# Single edits at a nanobody interface with a UspA domain protein

The surface that this nanobody covers on its target, a UspA domain protein from Desulfurococcaceae, comprises the end of a helix and the loops beside it. A valine and a proline form a small hydrophobic patch, bordered by asparagines and charged side chains.

Target sequence: MAYKEAPTYEISFMFRRILVPIDGSENSLKALDLAADLAKHYGSHVTVIFAKPKGYNADFKPLEKARKRIENKGIDAEFKELEFDPAENSTAGKILEEIVNGNYDLVVMGARGRTLSSEITIGSKALSIASNSPVTVIIVR

Starting nanobody sequence: QLQLVESGGGLVQAGGSMRLSCAASRNIADYSVGWHRQAPGKQRELVAKILRLYALYADSVKGRFTISRDNTKNTVYLQMNSLKVEDTAVYYCAASDPGDPKDYWGQGTQVTVSS

Folding the sequences together gives this model.
């Protein structure tokens, strides 16, 4: 079933600008899938980011994976790489800076990146964002 | 309509301090509010931004400038310490409701730092 354009009176003033931090893991791409579905429903603009520590291995292309994941979904998306110095900041810290700097009303992110333990349901990055974000956060399992 | 009025600008000697105020015409507690500046012949640049209690600063002003808010007065402040000649610019207050594409801007206040 194809999405239909929402009537004017159903256009929400919430979820207009969605931030999706990704790291190329399947958990992060599942979060992107949810954000894309929300964007189809609400007409949202989606910004996909990868917080790249300096010295990052060039062979890993998380934004390219993200682009391919949603390229045929017909949503309004942009892709940004946010470089930071790991001696001065963290991945979670760089994401929080973008939340404050950007004009977002929703963050959608994966519960875990590369966590291997079945006993850990929310990774340290996701917990930090959920605890400190000044805007609404959805944690996707 | 949201209206923003800056005040507190003027002439100050290098090494001095100054506080700018941005008064809003209505409640902005949930707004992202920032200070931008534009020096002659330069592009406008973000100086500091605050959303709720989280503040973000340009590298050039970190440790010297502090953004803060008083929601009982619908006012956001920029405390500027250890001022340098290169801080000379017109300073603008800007605010937006997160997710809303519309930005609201003040008229600007001149800050001139003399050596």
């Amino acid at each position: 079933m194809a999405y239909k354009e929402a009537p004017t009176y159903e256009i929400s003033f919430m979820f207009r600008r969605i931030l999706v931090p990704i790291d190329g893991s399947e958990n992060s791409l599942k979060a992107l899938d949810l954000a894309a579905d929300l964007a189809k429903h609400y007409g949202s603009h989606v910004t996909v980011i990868f917080a790249k520590p300096k010295g990052y291995n060039a062979d890993f292309k998380p934004l390219e994976k993200a682009r391919k994941r949603i390229e045929n979904k017909g949503i309004d998306a942009e892709f940004k790489e946010l470089e930071f110095d790991p001696a001065e900041n963290s991945t979670a810290g760089k994401i929080l800076e973008e939340i404050v700097n950007g004009n977002y009303d929703l963050v959608v992110m994966g519960a875990r990146g590369r966590t291997l333990s079945s006993e850990i349901t929310i990774g340290s990055k996701a917990l930090s964002i959920a605890s400190n974000s000044p805007v609404t956060v959805i944690i996707v399992r | 309509q949201l209206q923003l009025v800056e005040s507190g600008g003027g002439l100050v000697q290098a090494g001095g301090s100054m506080r700018l105020s941005c008064a809003a015409s209505r409640n902005i507690a949930d707004y992202s509010v920032g200070w931008h500046r534009q020096a002659p012949g330069k592009q406008r640049e973000l100086v500091a931004k605050i959303l709720r209690l989280y503040a973000l600063y340009a590298d050039s002003v970190k440790g010297r400038f502090t953004i803060s808010r008083d929601n009982t007065k619908n006012t956001v402040y920029l405390q500027m310490n250890s001022l340098k000649v290169e801080d000379t610019a017109v300073y603008y207050c800007a605010a937006s409701d997160p997710g809303d594409p519309k930005d609201y801007w003040g008229q600007g206040t001149q800050v001139t730092v003399s050596s």

Every structure and binding outcome here is predicted, and none is measured. Numbering runs sequentially along each chain and follows no antibody scheme.

Initially, the binder's CDR2 lies across target Val100 and Pro134, while CDR3 meets target Asn103, Asp105 and Arg16. Each variant makes one edit to the parent sequence, meaning the best nanobody so far, and is compared with it.

## Tyr54→Val

For the Tyr54→Val variant, binding is expected to be stronger than for the starting design. In CDR2, tyrosine rests against target Val100, whereas valine reaches both Val100 and Pro134. Binder Ser96 also gains a hydrogen bond to target Asn103. A compact, branched side chain appears to suit the patch, and Val54 enters the parent sequence.

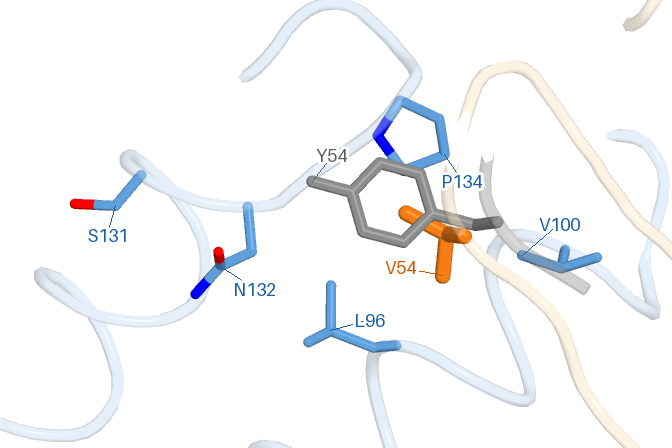
Tyr54→Val, with the old side chain gray, the new one orange and target residues, including Val100 and Pro134, blue. Each close-up shows one of several predicted models, with close polar atoms joined by dashes; the description keeps to bonds found in a majority of the models.

## Arg52→Ser

The predicted effect of Arg52→Ser is much weaker binding. This CDR2 arginine lies against target Pro134 and hydrogen-bonds to its backbone. Serine is probably too short to do either, and the variant has no reliable placement on the target.

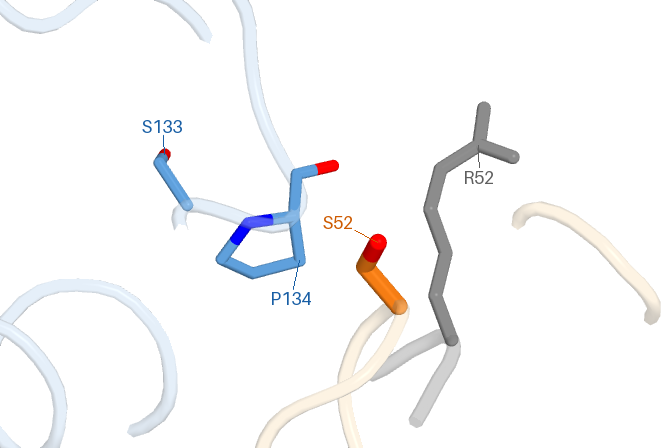
Arg52→Ser laid onto the parent's pose, beside target Ser133 and Pro134.

## Pro98→Tyr

Predicted affinity for Pro98→Tyr is severely compromised. In the parent sequence, this CDR3 proline only grazes target Asn103, Tyr104 and Asp105, yet with tyrosine no dependable complex emerges. Proline may matter chiefly because its ring restrains the loop.

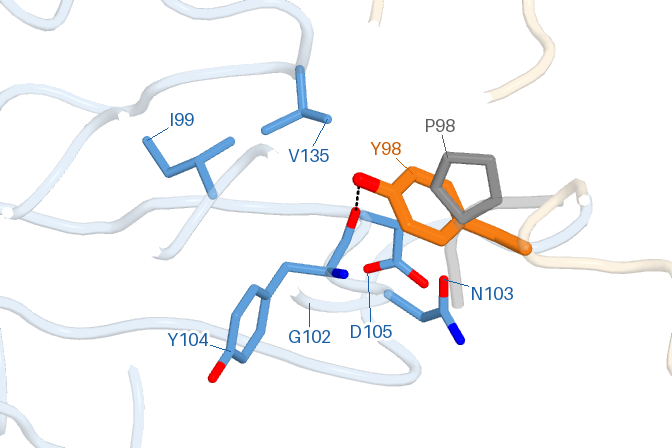
Pro98→Tyr near target Asn103, Tyr104 and Asp105.

## Gly99→Leu

With Gly99→Leu, binding is expected to be far weaker than with the parent sequence. The backbone of this CDR3 glycine hydrogen-bonds to both the backbone and side chain of target Asn103. Leucine leaves the binding mode uncertain, perhaps because a side chain obstructs so close an approach.

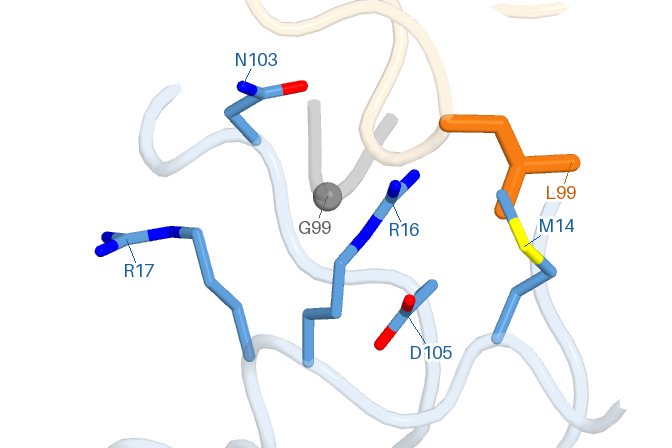
Gly99→Leu laid onto the parent's pose, near target Arg16, Asn103 and Asp105.

## Asp100→Ser

Asp100→Ser is predicted to make binding neither appreciably stronger nor weaker. Both residues hydrogen-bond to target Asn103 through the CDR3 backbone, which suggests that the carboxylate contributes little. The parent sequence keeps Asp100.

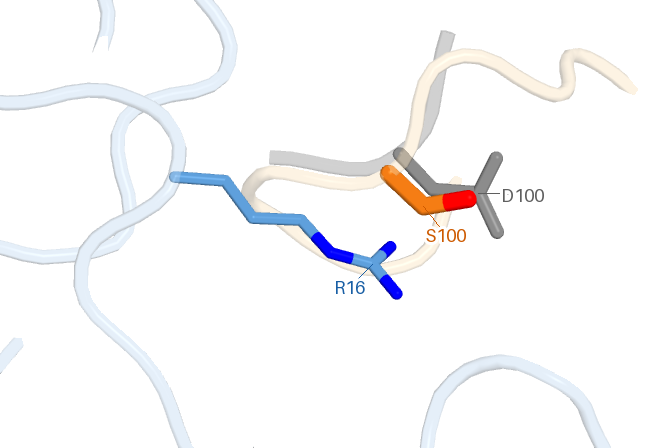
Asp100→Ser beside target Arg16.

## Pro98→His

Modelled affinity falls sharply with Pro98→His. Proline's light contacts with target Asn103, Tyr104 and Asp105 give way to an unresolved complex. Histidine, like tyrosine, adds bulk and removes a backbone restraint, and either change could be responsible.

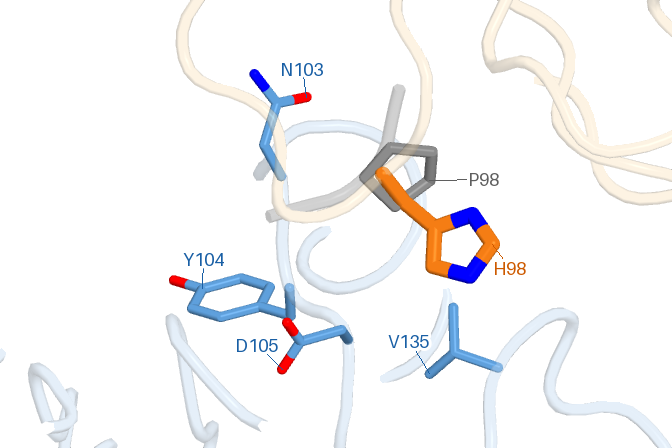
Pro98→His with target Asn103, Tyr104, Asp105 and Val135.

## Val54→Ala

For Val54→Ala, binding is expected to be much weaker. Valine spans target Val100 and Pro134, while the alanine variant cannot be positioned with any certainty. A lone methyl group presumably leaves the patch underfilled, so shrinking this residue helps only up to a point.

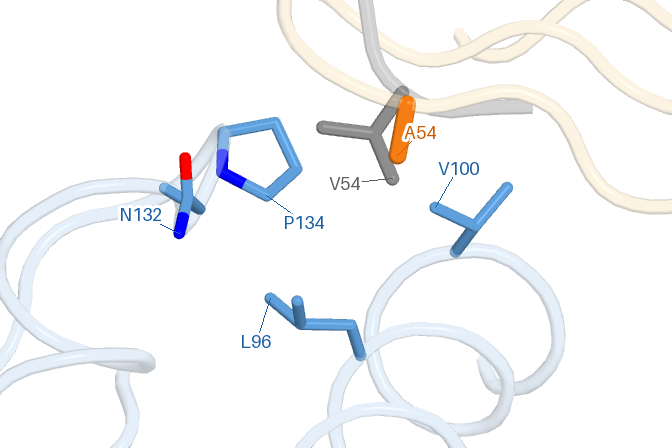
Val54→Ala laid onto the parent's pose, facing target Leu96, Val100 and Pro134.

## Ser96→Thr

The computed effect of Ser96→Thr is little change in binding. The CDR3 serine hydrogen-bonds to target Asn103, which threonine merely brushes, so this bond seems dispensable. Ser96 stays in the parent sequence.

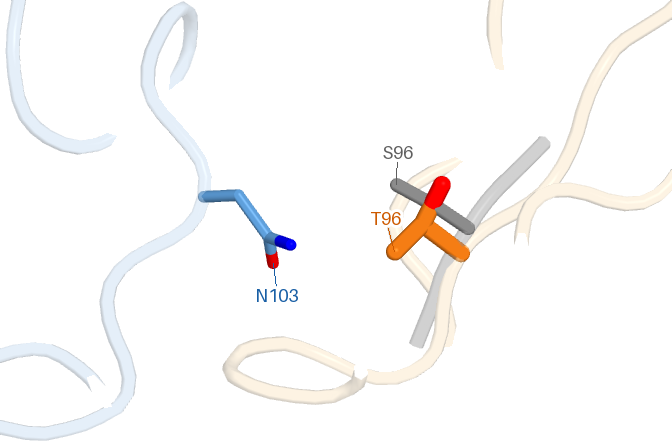
Ser96→Thr next to target Asn103.

## Arg52→Leu

Computed affinity for Arg52→Leu is greatly reduced. Arginine's packing and hydrogen bond at target Pro134 are replaced by no well-defined arrangement. Since nonpolar leucine and small, polar serine both fare badly, the position may need reach combined with a hydrogen-bond donor.

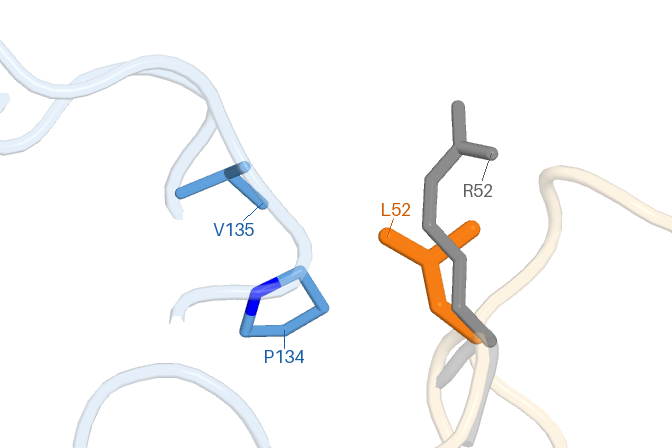
Arg52→Leu laid onto the parent's pose, by target Pro134 and Val135.

## Gly99→Arg

The Gly99→Arg variant is expected to bind more weakly than the parent sequence. Arginine skims target Phe13 and Arg16 but loses glycine's hydrogen bonds to target Asn103, and binder Asp100 loses its own. New packing of binder Pro98 against that asparagine apparently does not compensate.

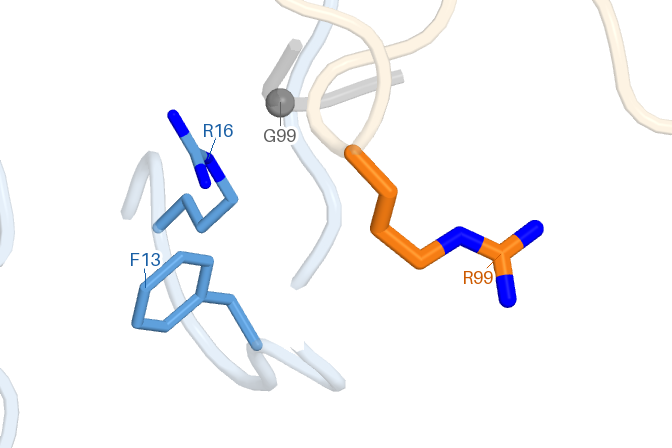
Gly99→Arg near target Phe13 and Arg16, with the parent laid onto the new pose.

## Asp97→His

Asp97→His is predicted to weaken binding. Either residue at this CDR3 position makes only marginal contact with target Asn103. However, binder Ser96 and Gly99 lose their hydrogen bonds to it, while binder Pro98 settles against target Asn103 and Tyr104. The cost may therefore come from how the loop sits.

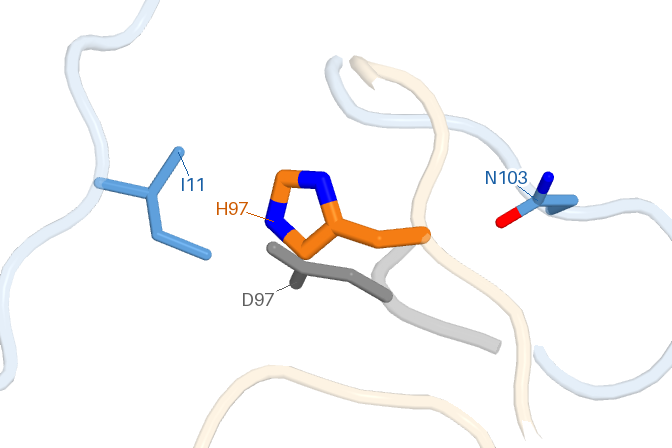
Asp97→His with target Ile11 and Asn103.

## Lys49→Leu

Predicted affinity for Lys49→Leu is heavily compromised. The CDR2 lysine lies along target Val100 and hydrogen-bonds to the backbone of target Asn101. Leucine offers hydrocarbon without a terminal amine, which may explain why no convincing complex forms.

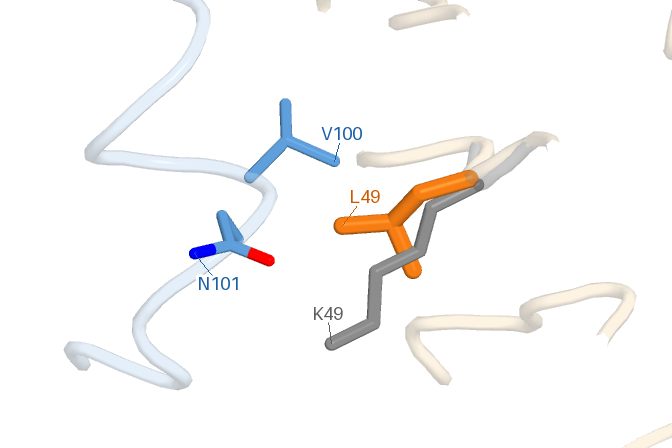
Lys49→Leu laid onto the parent's pose, against target Val100 and Asn101.

## Leu51→Ile

For Leu51→Ile, binding is expected to be far weaker. This CDR2 leucine covers target Val100 and Pro134, but its isomer yields no trustworthy placement. Their hydrophobicity is similar, so the likelier cause is shape, as isoleucine branches closer to the backbone.

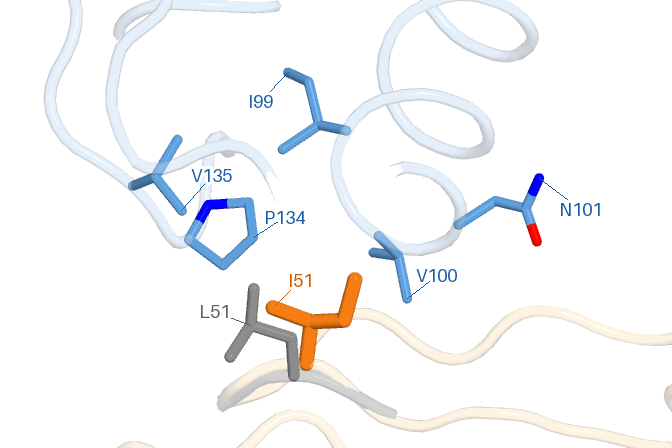
Leu51→Ile laid onto the parent's pose, near target Val100 and Pro134.

## Val54→Phe

The expected effect of Val54→Phe is weaker binding. Phenylalanine keeps valine's contact with target Val100 but loses Pro134. Target Asn103 also loses its hydrogen bond with binder Ser96 and its backbone pairing with binder Gly99. As with the original tyrosine, an aromatic ring seems too bulky here.

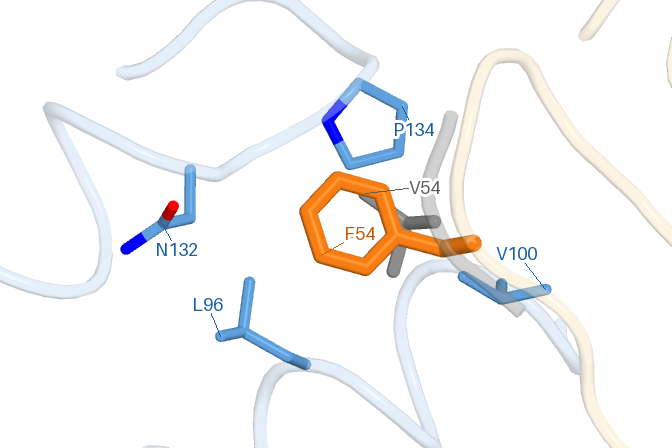
Val54→Phe facing target Leu96, Val100 and Pro134.

## Ser32→Gly

Modelled affinity drops steeply with Ser32→Gly. The CDR1 serine scarcely meets target Val100, yet with glycine the binder's position becomes uncertain. So faint a contact does not explain the loss, although added backbone flexibility might.

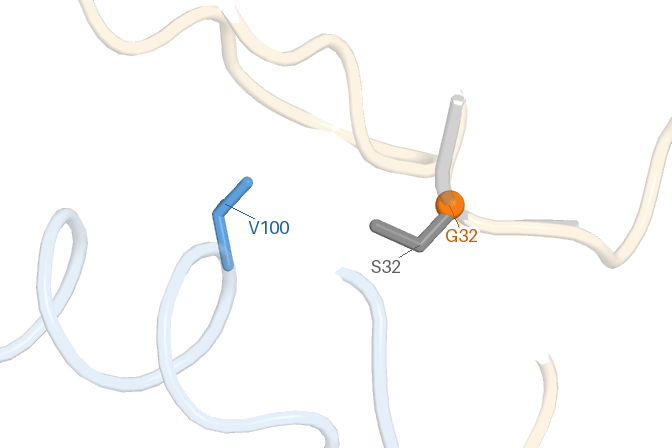
Ser32→Gly laid onto the parent's pose, near target Val100.

## Asp97→Leu

With Asp97→Leu, binding is expected to be stronger than with the parent sequence. Leucine, like aspartate, only grazes target Asn103. Elsewhere, binder Val54 gains packing against target Leu96 and binder Pro98 against target Val135, although binder Ser96 loses its hydrogen bond. An aliphatic residue may seat the loop better than aspartate or histidine does. Leu97 is carried forward.

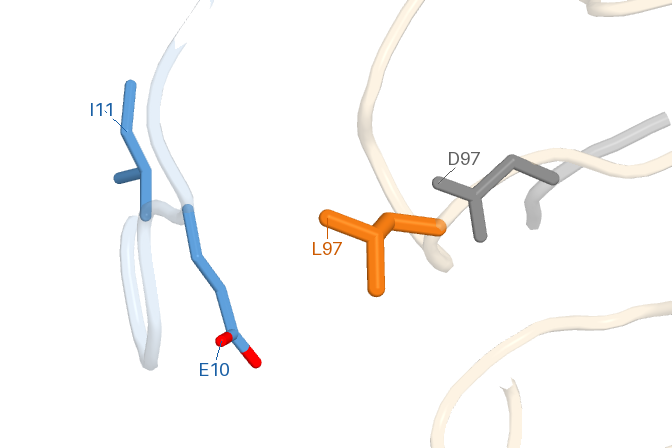
Asp97→Leu with target Glu10 and Ile11.

## Ser32→Ala

The predicted effect of Ser32→Ala is stronger binding. A faint contact with target Val100 becomes one with Asn103. Binder Leu56 gains packing against target Val100, and binder Pro101 against target Arg16. The side chain of target Asn103 regains its bond to binder Ser96 and loses that to binder Gly99. A methyl group may support the loops as glycine cannot, without serine's need for a polar partner. Ala32 joins the parent sequence.

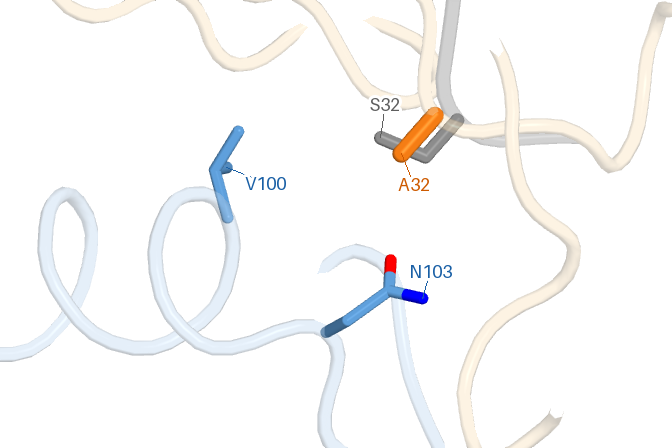
Ser32→Ala near target Val100 and Asn103.

## Gly99→Thr

Predicted affinity for Gly99→Thr is severely compromised. Glycine's backbone pairing with target Asn103 disappears, the binder shifts, and threonine just brushes target Arg16. Binder Pro98 gains packing against target Asn103 and Tyr104, but binder Lys49 and Ser96 lose hydrogen bonds to target Val100 and Asn103, respectively, and binder Pro101 leaves target Arg16. Together with leucine and arginine, this suggests there is little room for a side chain.

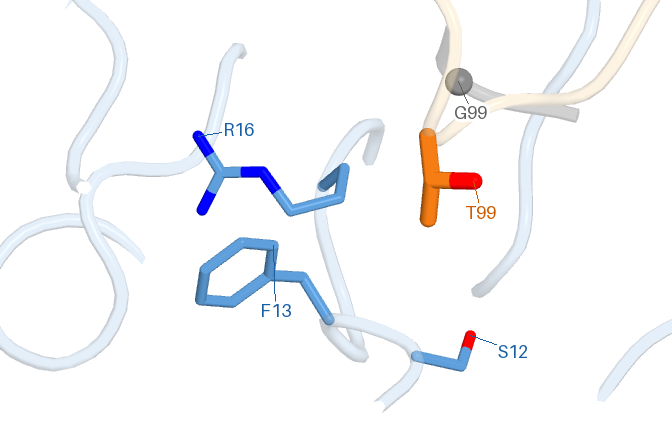
Gly99→Thr near target Ser12, Phe13 and Arg16, with the parent laid onto the new pose.

## Ser32→Ala, Tyr54→Val and Asp97→Leu together

The best design carries these three edits. It is predicted to bind far better than the starting design, through a confidently modelled interface.

Final sequence: QLQLVESGGGLVQAGGSMRLSCAASRNIADYAVGWHRQAPGKQRELVAKILRLVALYADSVKGRFTISRDNTKNTVYLQMNSLKVEDTAVYYCAASLPGDPKDYWGQGTQVTVSS

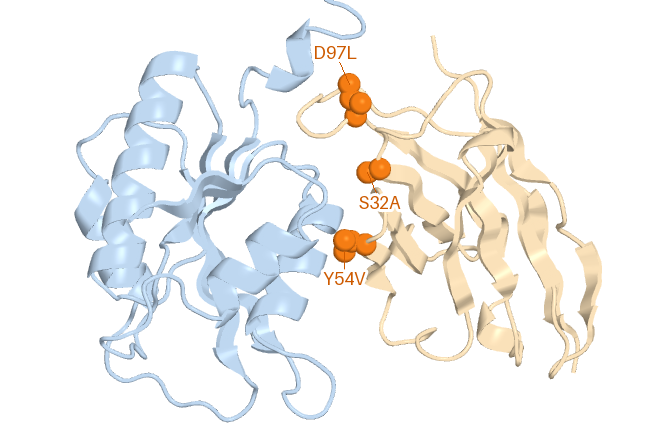
The final complex, with the target pale blue, the binder pale orange and the side chains that differ from the start as orange spheres.

The predictions favor a closely fitted CDR2 over target Val100 and Pro134. On the binder, this means leucine at 51, valine at 54, and Leu56 lying along the target helix. They also favor the long, hydrogen-bond-donating side chains of binder Lys49 and Arg52. In the final model, the lysine bonds to the backbone of target Val100 and Asn101, while the arginine retains only its packing against target Pro134.

In the binder's CDR3, the predictions favor proline at 98, glycine at 99 for backbone pairing with target Asn103, and leucine at 97. Like alanine at 32 in CDR1, that leucine seems to help indirectly. Threonine at 96 and serine at 100 are tolerated without benefit.

The predictions argue against aromatic rings at binder positions 54, 97 and 98, alanine at 54, glycine at 32, isoleucine at 51, the shorter residues tried at 49 and 52, and every side chain tried at 99.